# Reading a Helical Surface: A Nanobody against a DUF86 Domain Protein

The target is a DUF86 domain-containing protein from Actinomycetes, and the binder is a nanobody, a single antibody domain that reaches its target through three loops, CDR1 to CDR3. Every structure and every binding outcome in this document is a computational prediction, not a laboratory measurement. Residues are numbered sequentially along each chain.

Target sequence: MSRTEPELLRTALLHLDFIDEYASMDLEQSVVVDAIALRLAGMIDALSGLPAPVLDDLFGEDWSAMRGLRNRIAHGYHLVAPEVLRITVIEELPDVREIIESRLRTS

Starting nanobody: QVQLVETGGGLVQAGGSLRLSCAASGNTKLILTMGWYRQAPGKQRELVAAILFTGKTNYADSVQGRFTISRDNAKNAVYLQMNSLTPEDTAVYFCNALKVLDFGSDDSQDYWGQGTQVTVSS

Folding the sequences together gives this model.
């Protein structure tokens, strides 16, 4: 049974909600960073169920970067530097959340 | 593109202090590390101090205990407090920023300021 666009977007937001919770914890702890990485992968997997034209409209060139991150996580967390994950959470994910929320408000 | 502008250089007597400032402008997202390098005449550029966006610092041995780096992420600025200056600290000081190029990317790029002269007279 295929998932609808709103279902996929809400699934991505669920992962973002967990990341926000984990980001309030001690980011120096490896278990916290690992949990964030797994939730990032879950968010990207949910978004990957959307049609390519929708992903291009929402994220443009950032979508290719997100897929690259997902692939690195799949090959092992230690292929992604913890500091890169931390700055991504702080400085990129708020924009991703707003894009998803805006899409849900207008669909 | 990130532009870096240094201020605070000048002439100071040995034993004195200076505070360098550097502000980043342009596309300032994902600046992982900011720092200061210096180059004296006839020498290679060397790291003086660096600071991660988390606040973790790294200092050259020659400045440990005398220099303090700090960072204001909201202003995209880095500062170097230089105390107990000696003539050996005379150099052009360059601001540096290391920026991650894209969402979660392993690729990064260095950006450099034009440099500010620090001269310590005996």

The starting design lies across helical parts of the target. In CDR1, the binder's Lys29 pairs with the target's acidic Glu92 and Asp95, while Leu30 and Leu32 rest on Ile87. In CDR2, Phe53 covers the target's Arg86, Ile87 and Ile90, Leu52 meets Glu83, and Lys56 pairs with Glu28. In CDR3, Phe103 sits among Met66, Leu69, Thr88 and Leu93, flanked by Asp102 against Ala65 and Asp106 paired with Arg72.

This is the first working design, meaning the best so far. Each variant is built on the working design and compared with it.

## Phe53 in CDR2

F53V is expected to be a weaker binder, so the working design stays as it is. Phe53 packs on the target's Arg86, Ile87 and Ile90. The model finds no reliable placement for the variant, so its new contacts can't be read. Valine is nonpolar too, but smaller and without a ring, which probably leaves this patch poorly covered.

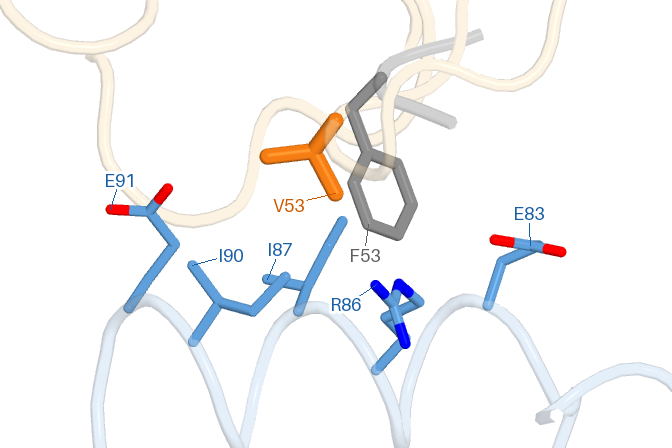
F53V in close-up, with the old side chain gray, the new one orange and the target's Glu83, Arg86, Ile87, Ile90 and Glu91 blue. The close-ups each come from a single predicted structure, whose polar contacts are dashed; the discussion ignores those that don't recur across predictions.

F53L is also disfavored by the calculation, and Phe53 is kept. The same three target residues lose their aromatic partner, and again the variant's pose is uncertain. Leucine is larger than valine and also nonpolar, so nonpolar character alone seems not to be enough here; the aromatic ring likely matters.

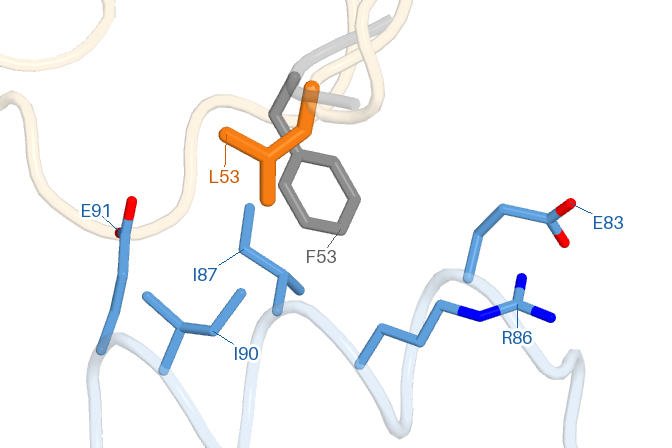
F53L laid onto the earlier design's pose, near the target's Glu83, Arg86, Ile87, Ile90 and Glu91.

## CDR1 along the acidic edge

K29E and L30M change two neighbors in CDR1, and computed binding goes down; neither is carried forward. Lys29 pairs with the target's Glu92 and Asp95, and its side chain hydrogen-bonds to the backbone of Glu91. Leu30 packs on Ile87 and Glu92. The variant has no dependable pose, but a glutamate facing these acids would be expected to repel them. The share owed to L30M is unknown.

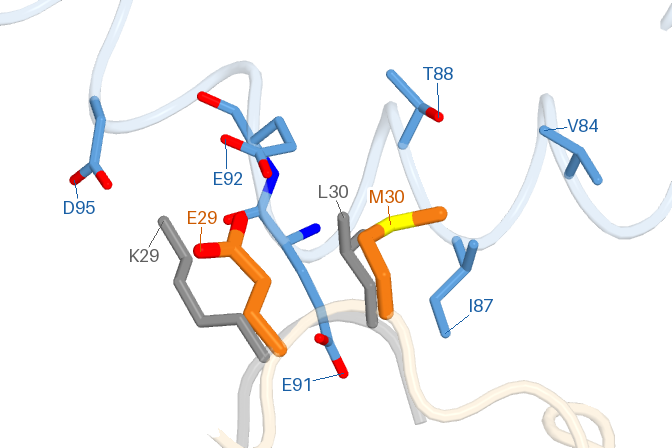
K29E and L30M laid onto the earlier pose, with the target's Val84, Ile87, Thr88, Glu91, Glu92 and Asp95.

K29N, L30Y, L32I and G104V, three mutations in CDR1 and one in CDR3, are together predicted to destabilize the complex. The working design is unchanged. Asparagine gives up the lysine's positive charge beside the target's acids, a plausible part of the loss. Leu32, which packs on Glu83 and Ile87, and Gly104, whose backbone hydrogen-bonds to Arg72 and Thr88, are altered too. With no trustworthy placement, the four effects can't be separated.

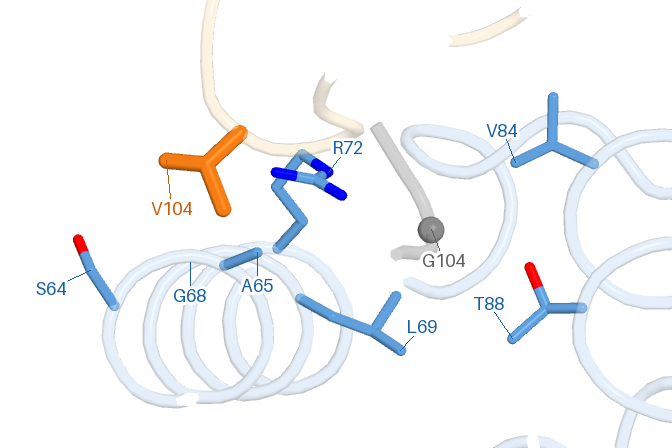
G104V laid onto the earlier pose, near the target's Ser64, Ala65, Gly68, Leu69, Arg72, Val84 and Thr88.

I31L, L32M, F53W and S105A spread across all three loops, and the variant is expected to be a weaker binder than the working design, which remains in place. Ile31 and Ser105 only graze the target, so the changes at Leu32 and Phe53 touch more of the interface. Tryptophan keeps an aromatic ring but is bulkier than phenylalanine, and may fit less well over Arg86, Ile87 and Ile90. The pose is unresolved, and no single mutation can be blamed.

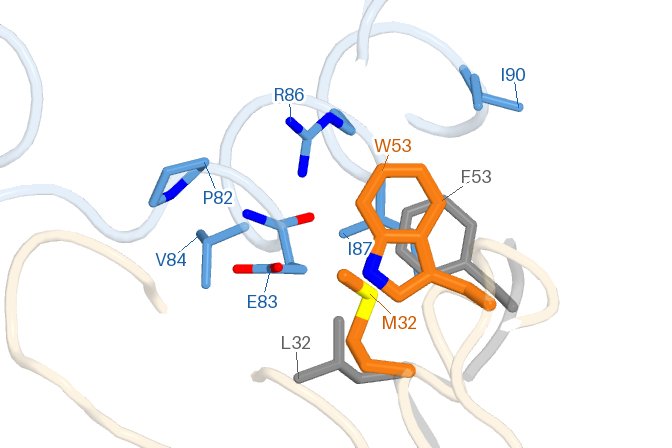
L32M and F53W laid onto the earlier pose, with the target's Pro82, Glu83, Val84, Arg86, Ile87 and Ile90.

## The tip of CDR3

D102G, a single mutation in CDR3, is predicted to stabilize the complex by a large margin, and it becomes the working design. Asp102 packs on the target's Ala65; Gly102 makes only slight contact with Thr88 and Glu92. Next door, Phe103 gains packing on Asp62 and Ala65 and a backbone hydrogen bond to Arg72, while losing Thr88 and Leu93. Lys29 also gives up its salt bridge with Glu92. Removing a negative charge close to the target's Asp62 and Glu92 probably helps.

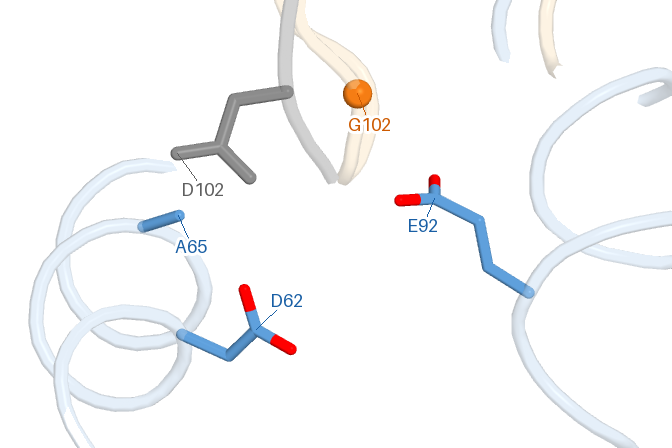
D102G in close-up, with the target's Asp62, Ala65 and Glu92.

F103L and D106E, both in CDR3, bring a large predicted loss, and the D102G design is retained. Phe103 now packs on the target's Asp62, Ala65, Met66, Glu92 and Val96, whereas Asp106 merely brushes Val84. Leucine lacks the aromatic ring that fills this site, the likelier source of trouble. Even so, the pose is unclear and the mutations are not tested apart.

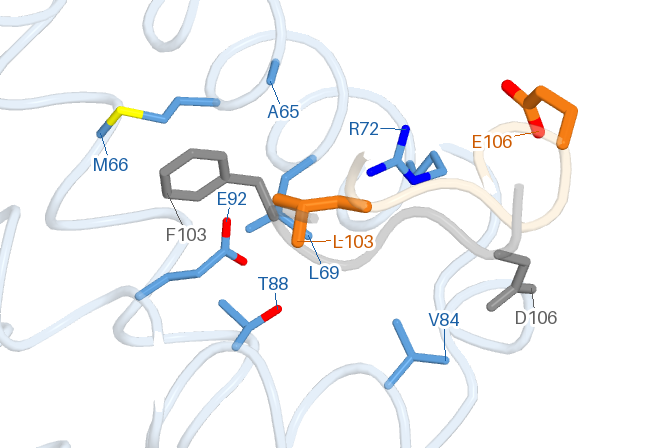
F103L and D106E laid onto the earlier pose, near the target's Ala65, Met66, Leu69, Arg72, Val84, Thr88 and Glu92.

K29Y, L30H, F53L and S105F are strongly disfavored by the calculation as a group, so none enters the working design. Lys29's link to Asp95, Leu30's packing on Ile87 and Glu92, and Phe53's cover over Arg86, Ile87 and Ile90 are all put at risk. F53L is already predicted to weaken binding by itself in the starting design, which may account for some of the drop. The model settles on no clear arrangement to show the rest.

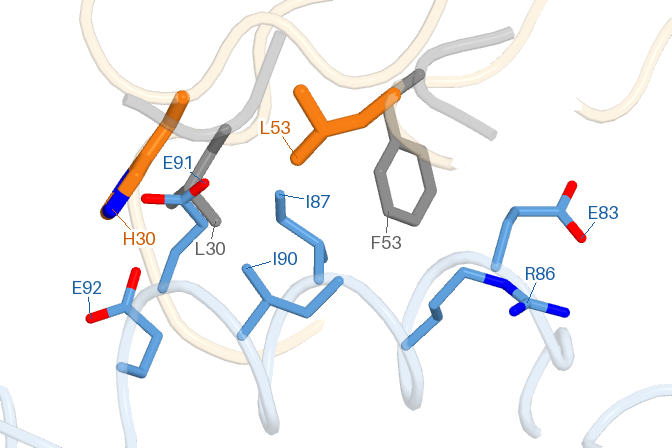
L30H and F53L in close-up, with the target's Glu83, Arg86, Ile87, Ile90, Glu91 and Glu92.

T54R, F103Y, G104N and D106I are expected to make a much weaker binder together, and the working design holds. Thr54 and Asp106 have only light contact with the target, while Phe103 is deeply engaged and Gly104's backbone bonds to Thr88. Tyrosine keeps the ring but adds a polar hydroxyl, perhaps unwelcome near Ala65, Met66 and Val96. Without a firm pose, this remains a guess about one mutation of four.

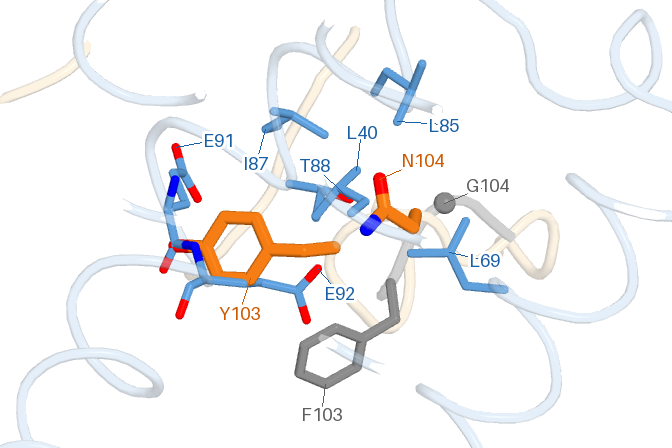
F103Y and G104N laid onto the earlier pose, near the target's Leu40, Leu69, Leu85, Ile87, Thr88, Glu91 and Glu92.

## Leu32 and Leu52 around Glu83

L32K, alone in CDR1, is predicted to destabilize the complex, and Leu32 stays. Leucine packs on the target's Glu83 and Ile87; lysine only skims these two and Val84. Despite the acid nearby, no salt bridge appears. A charged chain is probably a poor replacement for a greasy one against Ile87.

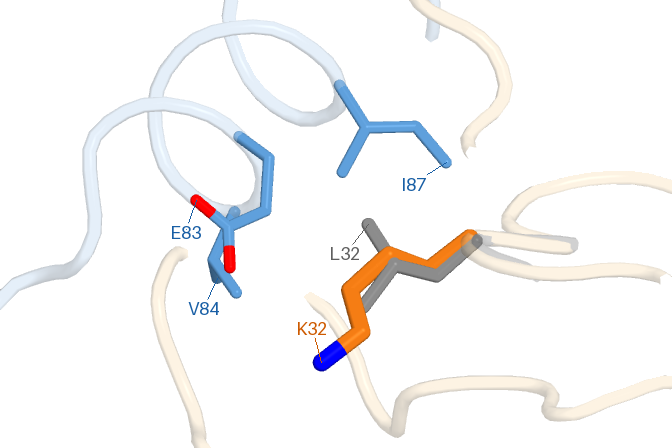
L32K in close-up, with the target's Glu83, Val84 and Ile87.

L52T in CDR2 and L101G in CDR3 together send computed binding up, and both enter the working design. Thr52 loses Leu52's packing on the target's Glu83, and residue 101 has no lasting contact before or after. Elsewhere, Leu32 gains Val84, Phe103 regains Thr88, and Gly104's backbone hydrogen bond moves from Thr88 to Arg72. These shifts may outweigh the lost packing, but the contacts don't show which mutation causes them.

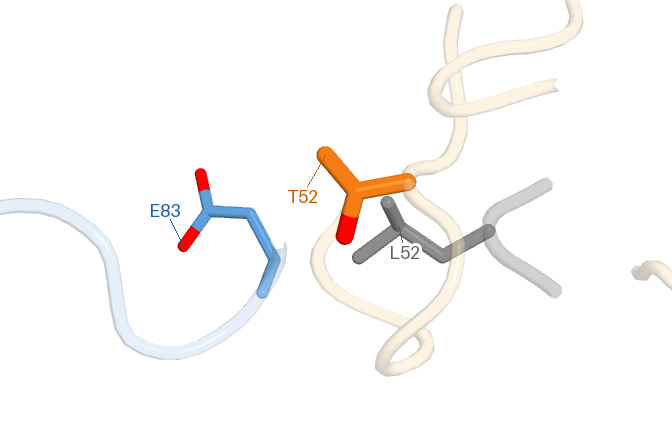
L52T in close-up, with the target's Glu83.

## Charge and aromatic contact across CDR2 and CDR3

F53K and F103R replace an aromatic residue in each loop, with a large predicted loss, and are set aside. Phe53 packs on the target's Arg86, Ile87, Ile90 and Glu91; Phe103 packs on a broad group including Ala65, Met66, Leu69 and Val96. Putting charged chains against these nonpolar residues is likely costly, even with acids nearby. The pose is too uncertain to divide the blame.

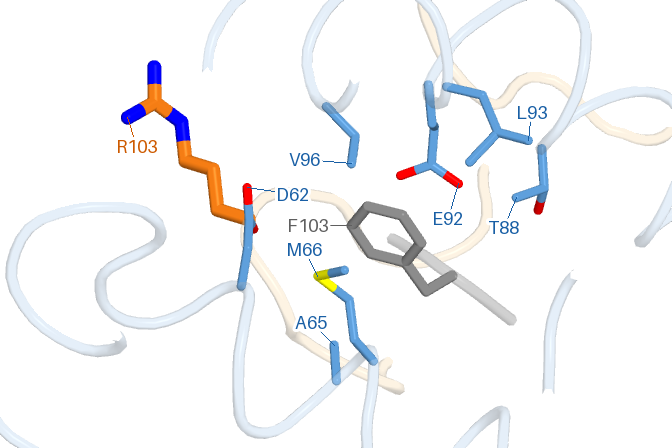
F103R laid onto the earlier pose, near the target's Asp62, Ala65, Met66, Thr88, Glu92, Leu93 and Val96.

T52L, T57A, G102R and S108T are favored by the calculation as a set, and the variant becomes the working design. Leu52 returns to pack on the target's Glu83. Arg102 packs on Asp62 and forms salt bridges with Asp62 and Glu92, where Gly102 barely reached. Opposite charges make this a likely contributor, though it is not isolated. Residues 57 and 108 have no steady target contact in either form. Leu32 regains Ile87 but loses Val84, and Thr54 loses Arg86.

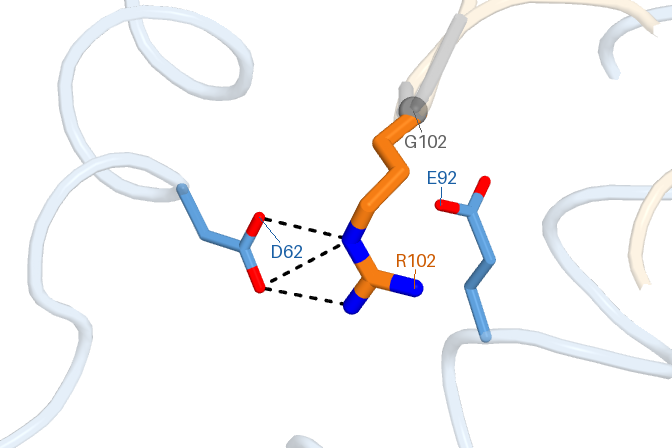
G102R in close-up, with the target's Asp62 and Glu92.

## Phe103 and its neighbors

L32S in CDR1 and F103Y in CDR3 form a variant expected to be a far weaker binder; the working design keeps both original residues. Ser32 has only slight contact with the target's Glu83 and Ile87, consistent with its being smaller and more polar than leucine. Tyr103 keeps every listed contact of Phe103, so the contact pattern doesn't explain any penalty from that change. Arg102 also loses its salt bridge with Glu92, and Phe53 trades packing on Arg86 for a backbone hydrogen bond to Glu83.

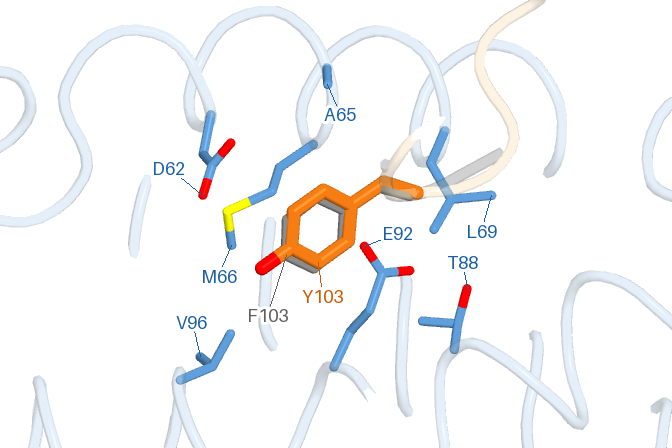
F103Y in close-up, with the target's Asp62, Ala65, Met66, Leu69, Thr88, Glu92 and Val96.

L32I, R102S, F103I and G104T are together predicted to destabilize the complex severely, and none is adopted. Serine can't replace Arg102's charge pairing with the target's Asp62 and Glu92, and isoleucine has no aromatic ring for the Phe103 site. Either loss could matter, but the pose is unsettled and the contributions stay mixed.

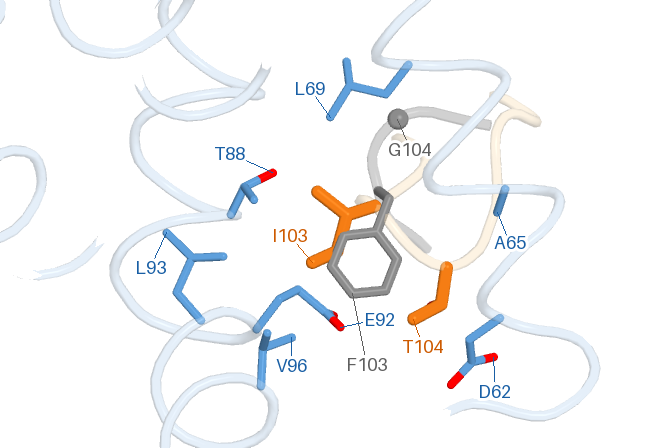
F103I and G104T in close-up, with the target's Asp62, Ala65, Leu69, Thr88, Glu92, Leu93 and Val96.

## The flanks of the three loops

L52Y in CDR2 and S105I in CDR3 send computed binding down sharply, leaving the working design intact. Tyr52 still packs on the target's Glu83, and Ile105 gains packing on Ala65 where Ser105 only grazed Arg72. Phe103, however, loses Leu69. The larger side chains may disturb their surroundings, but these contacts don't account for so large a drop.

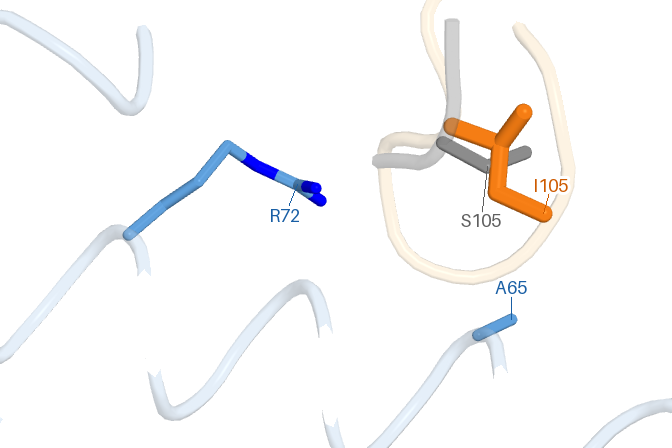
S105I in close-up, with the target's Ala65 and Arg72.

L30F in CDR1 and L52R in CDR2 are heavily disfavored by the calculation, and both leucines remain. Phe30 keeps the backbone hydrogen bond to the target's Glu91 and packs on Glu91 and Glu92, but loses Ile87. Arg52 gains a salt bridge with Glu83, and Thr54 packs on Arg86, while Arg102 no longer packs on Asp62. Losing nonpolar contact with Ile87 may hurt, yet the contacts don't fully explain the result.

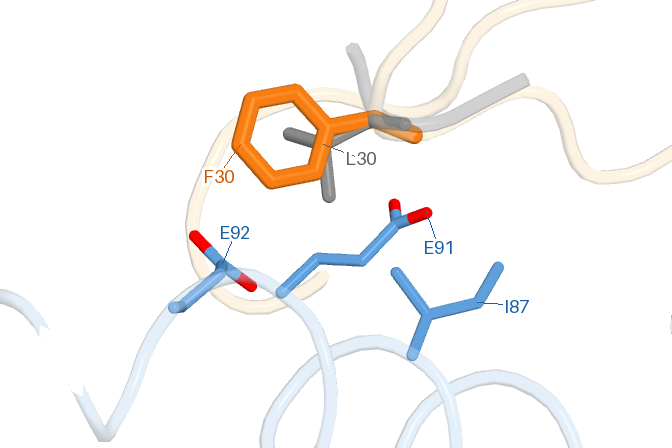
L30F in close-up, with the target's Ile87, Glu91 and Glu92.

I31W in CDR1 and F53R in CDR2 carry a large predicted loss, and the working design is not altered. Trp31 touches the target's Ile87 as lightly as Ile31 did. Arg53 gains a salt bridge with Glu91 and keeps Ile87, but gives up Arg86 and Ile90. One new charge pair probably doesn't repay the lost aromatic packing. Leu30's backbone bond to Glu91 and Phe103's contact with Leu69 also disappear.

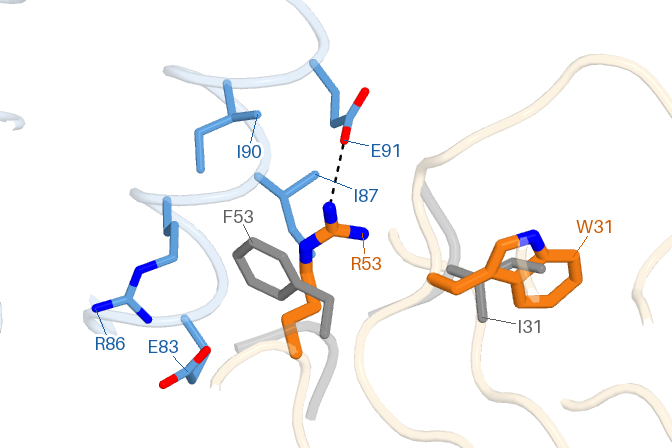
I31W and F53R in close-up, with the target's Glu83, Arg86, Ile87, Ile90 and Glu91.

G104E and S105T, adjacent in CDR3, are expected to make a much weaker binder, so Gly104 and Ser105 are kept. Glu104 packs on the target's Leu69 and Val84, hydrogen-bonds to Thr88, and retains the backbone bond to Arg72. Thr105 adds little. Meanwhile Arg102 loses its salt bridge with Glu92, and Phe103 loses Leu69. The bulky, charged glutamate may gain its contacts at its neighbors' expense.

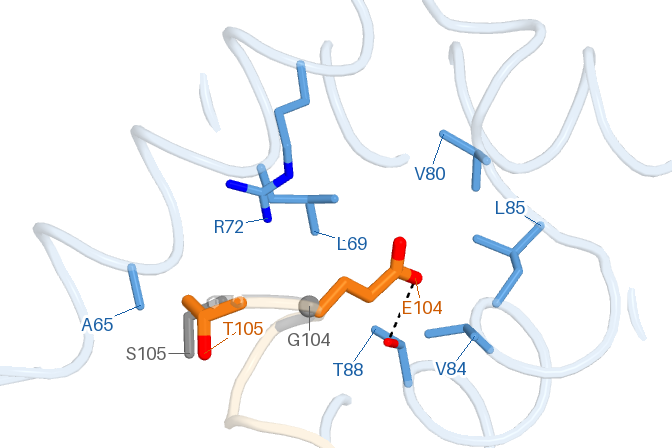
G104E and S105T in close-up, with the target's Ala65, Leu69, Arg72, Val80, Val84, Leu85 and Thr88.

The best design overall is therefore the one formed by T52L, T57A, G102R and S108T. It differs from the start by T57A, L101G, D102R and S108T, and is predicted to bind far more strongly.

Final nanobody: QVQLVETGGGLVQAGGSLRLSCAASGNTKLILTMGWYRQAPGKQRELVAAILFTGKANYADSVQGRFTISRDNAKNAVYLQMNSLTPEDTAVYFCNALKVGRFGSDDTQDYWGQGTQVTVSS

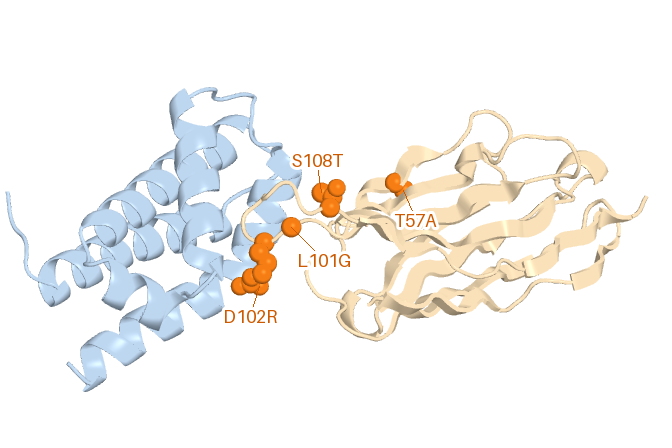
The whole final complex, with the target pale blue, the binder pale orange and the side chains that differ from the start shown as orange spheres.

## What this target wants from a binder

The predictions favor two aromatic anchors. Phe53 suits the target's Arg86, Ile87 and Ile90: valine and leucine each look weaker alone, and variants containing tryptophan, lysine or arginine there also fall short. Phe103 suits the site around Ala65, Met66, Leu69 and Val96. Every variant that replaces it, even with tyrosine, does much worse, though always with other mutations present.

At position 102, aspartate is best avoided beside the target's Asp62 and Glu92. Glycine alone is a large predicted improvement, and arginine, which can pair with both acids, appears in the best design.

In CDR1, leucine at 32 is favored over lysine against Ile87, while leucine at 30 and lysine at 29 are supported only by mixed variants. Gly104 likewise looks worth keeping, with the same doubt. Position 52 is unsettled: leucine and threonine both occur in improved designs. The broader lesson is that a new contact or salt bridge may not be enough if the aromatic anchors or Arg102 lose their own.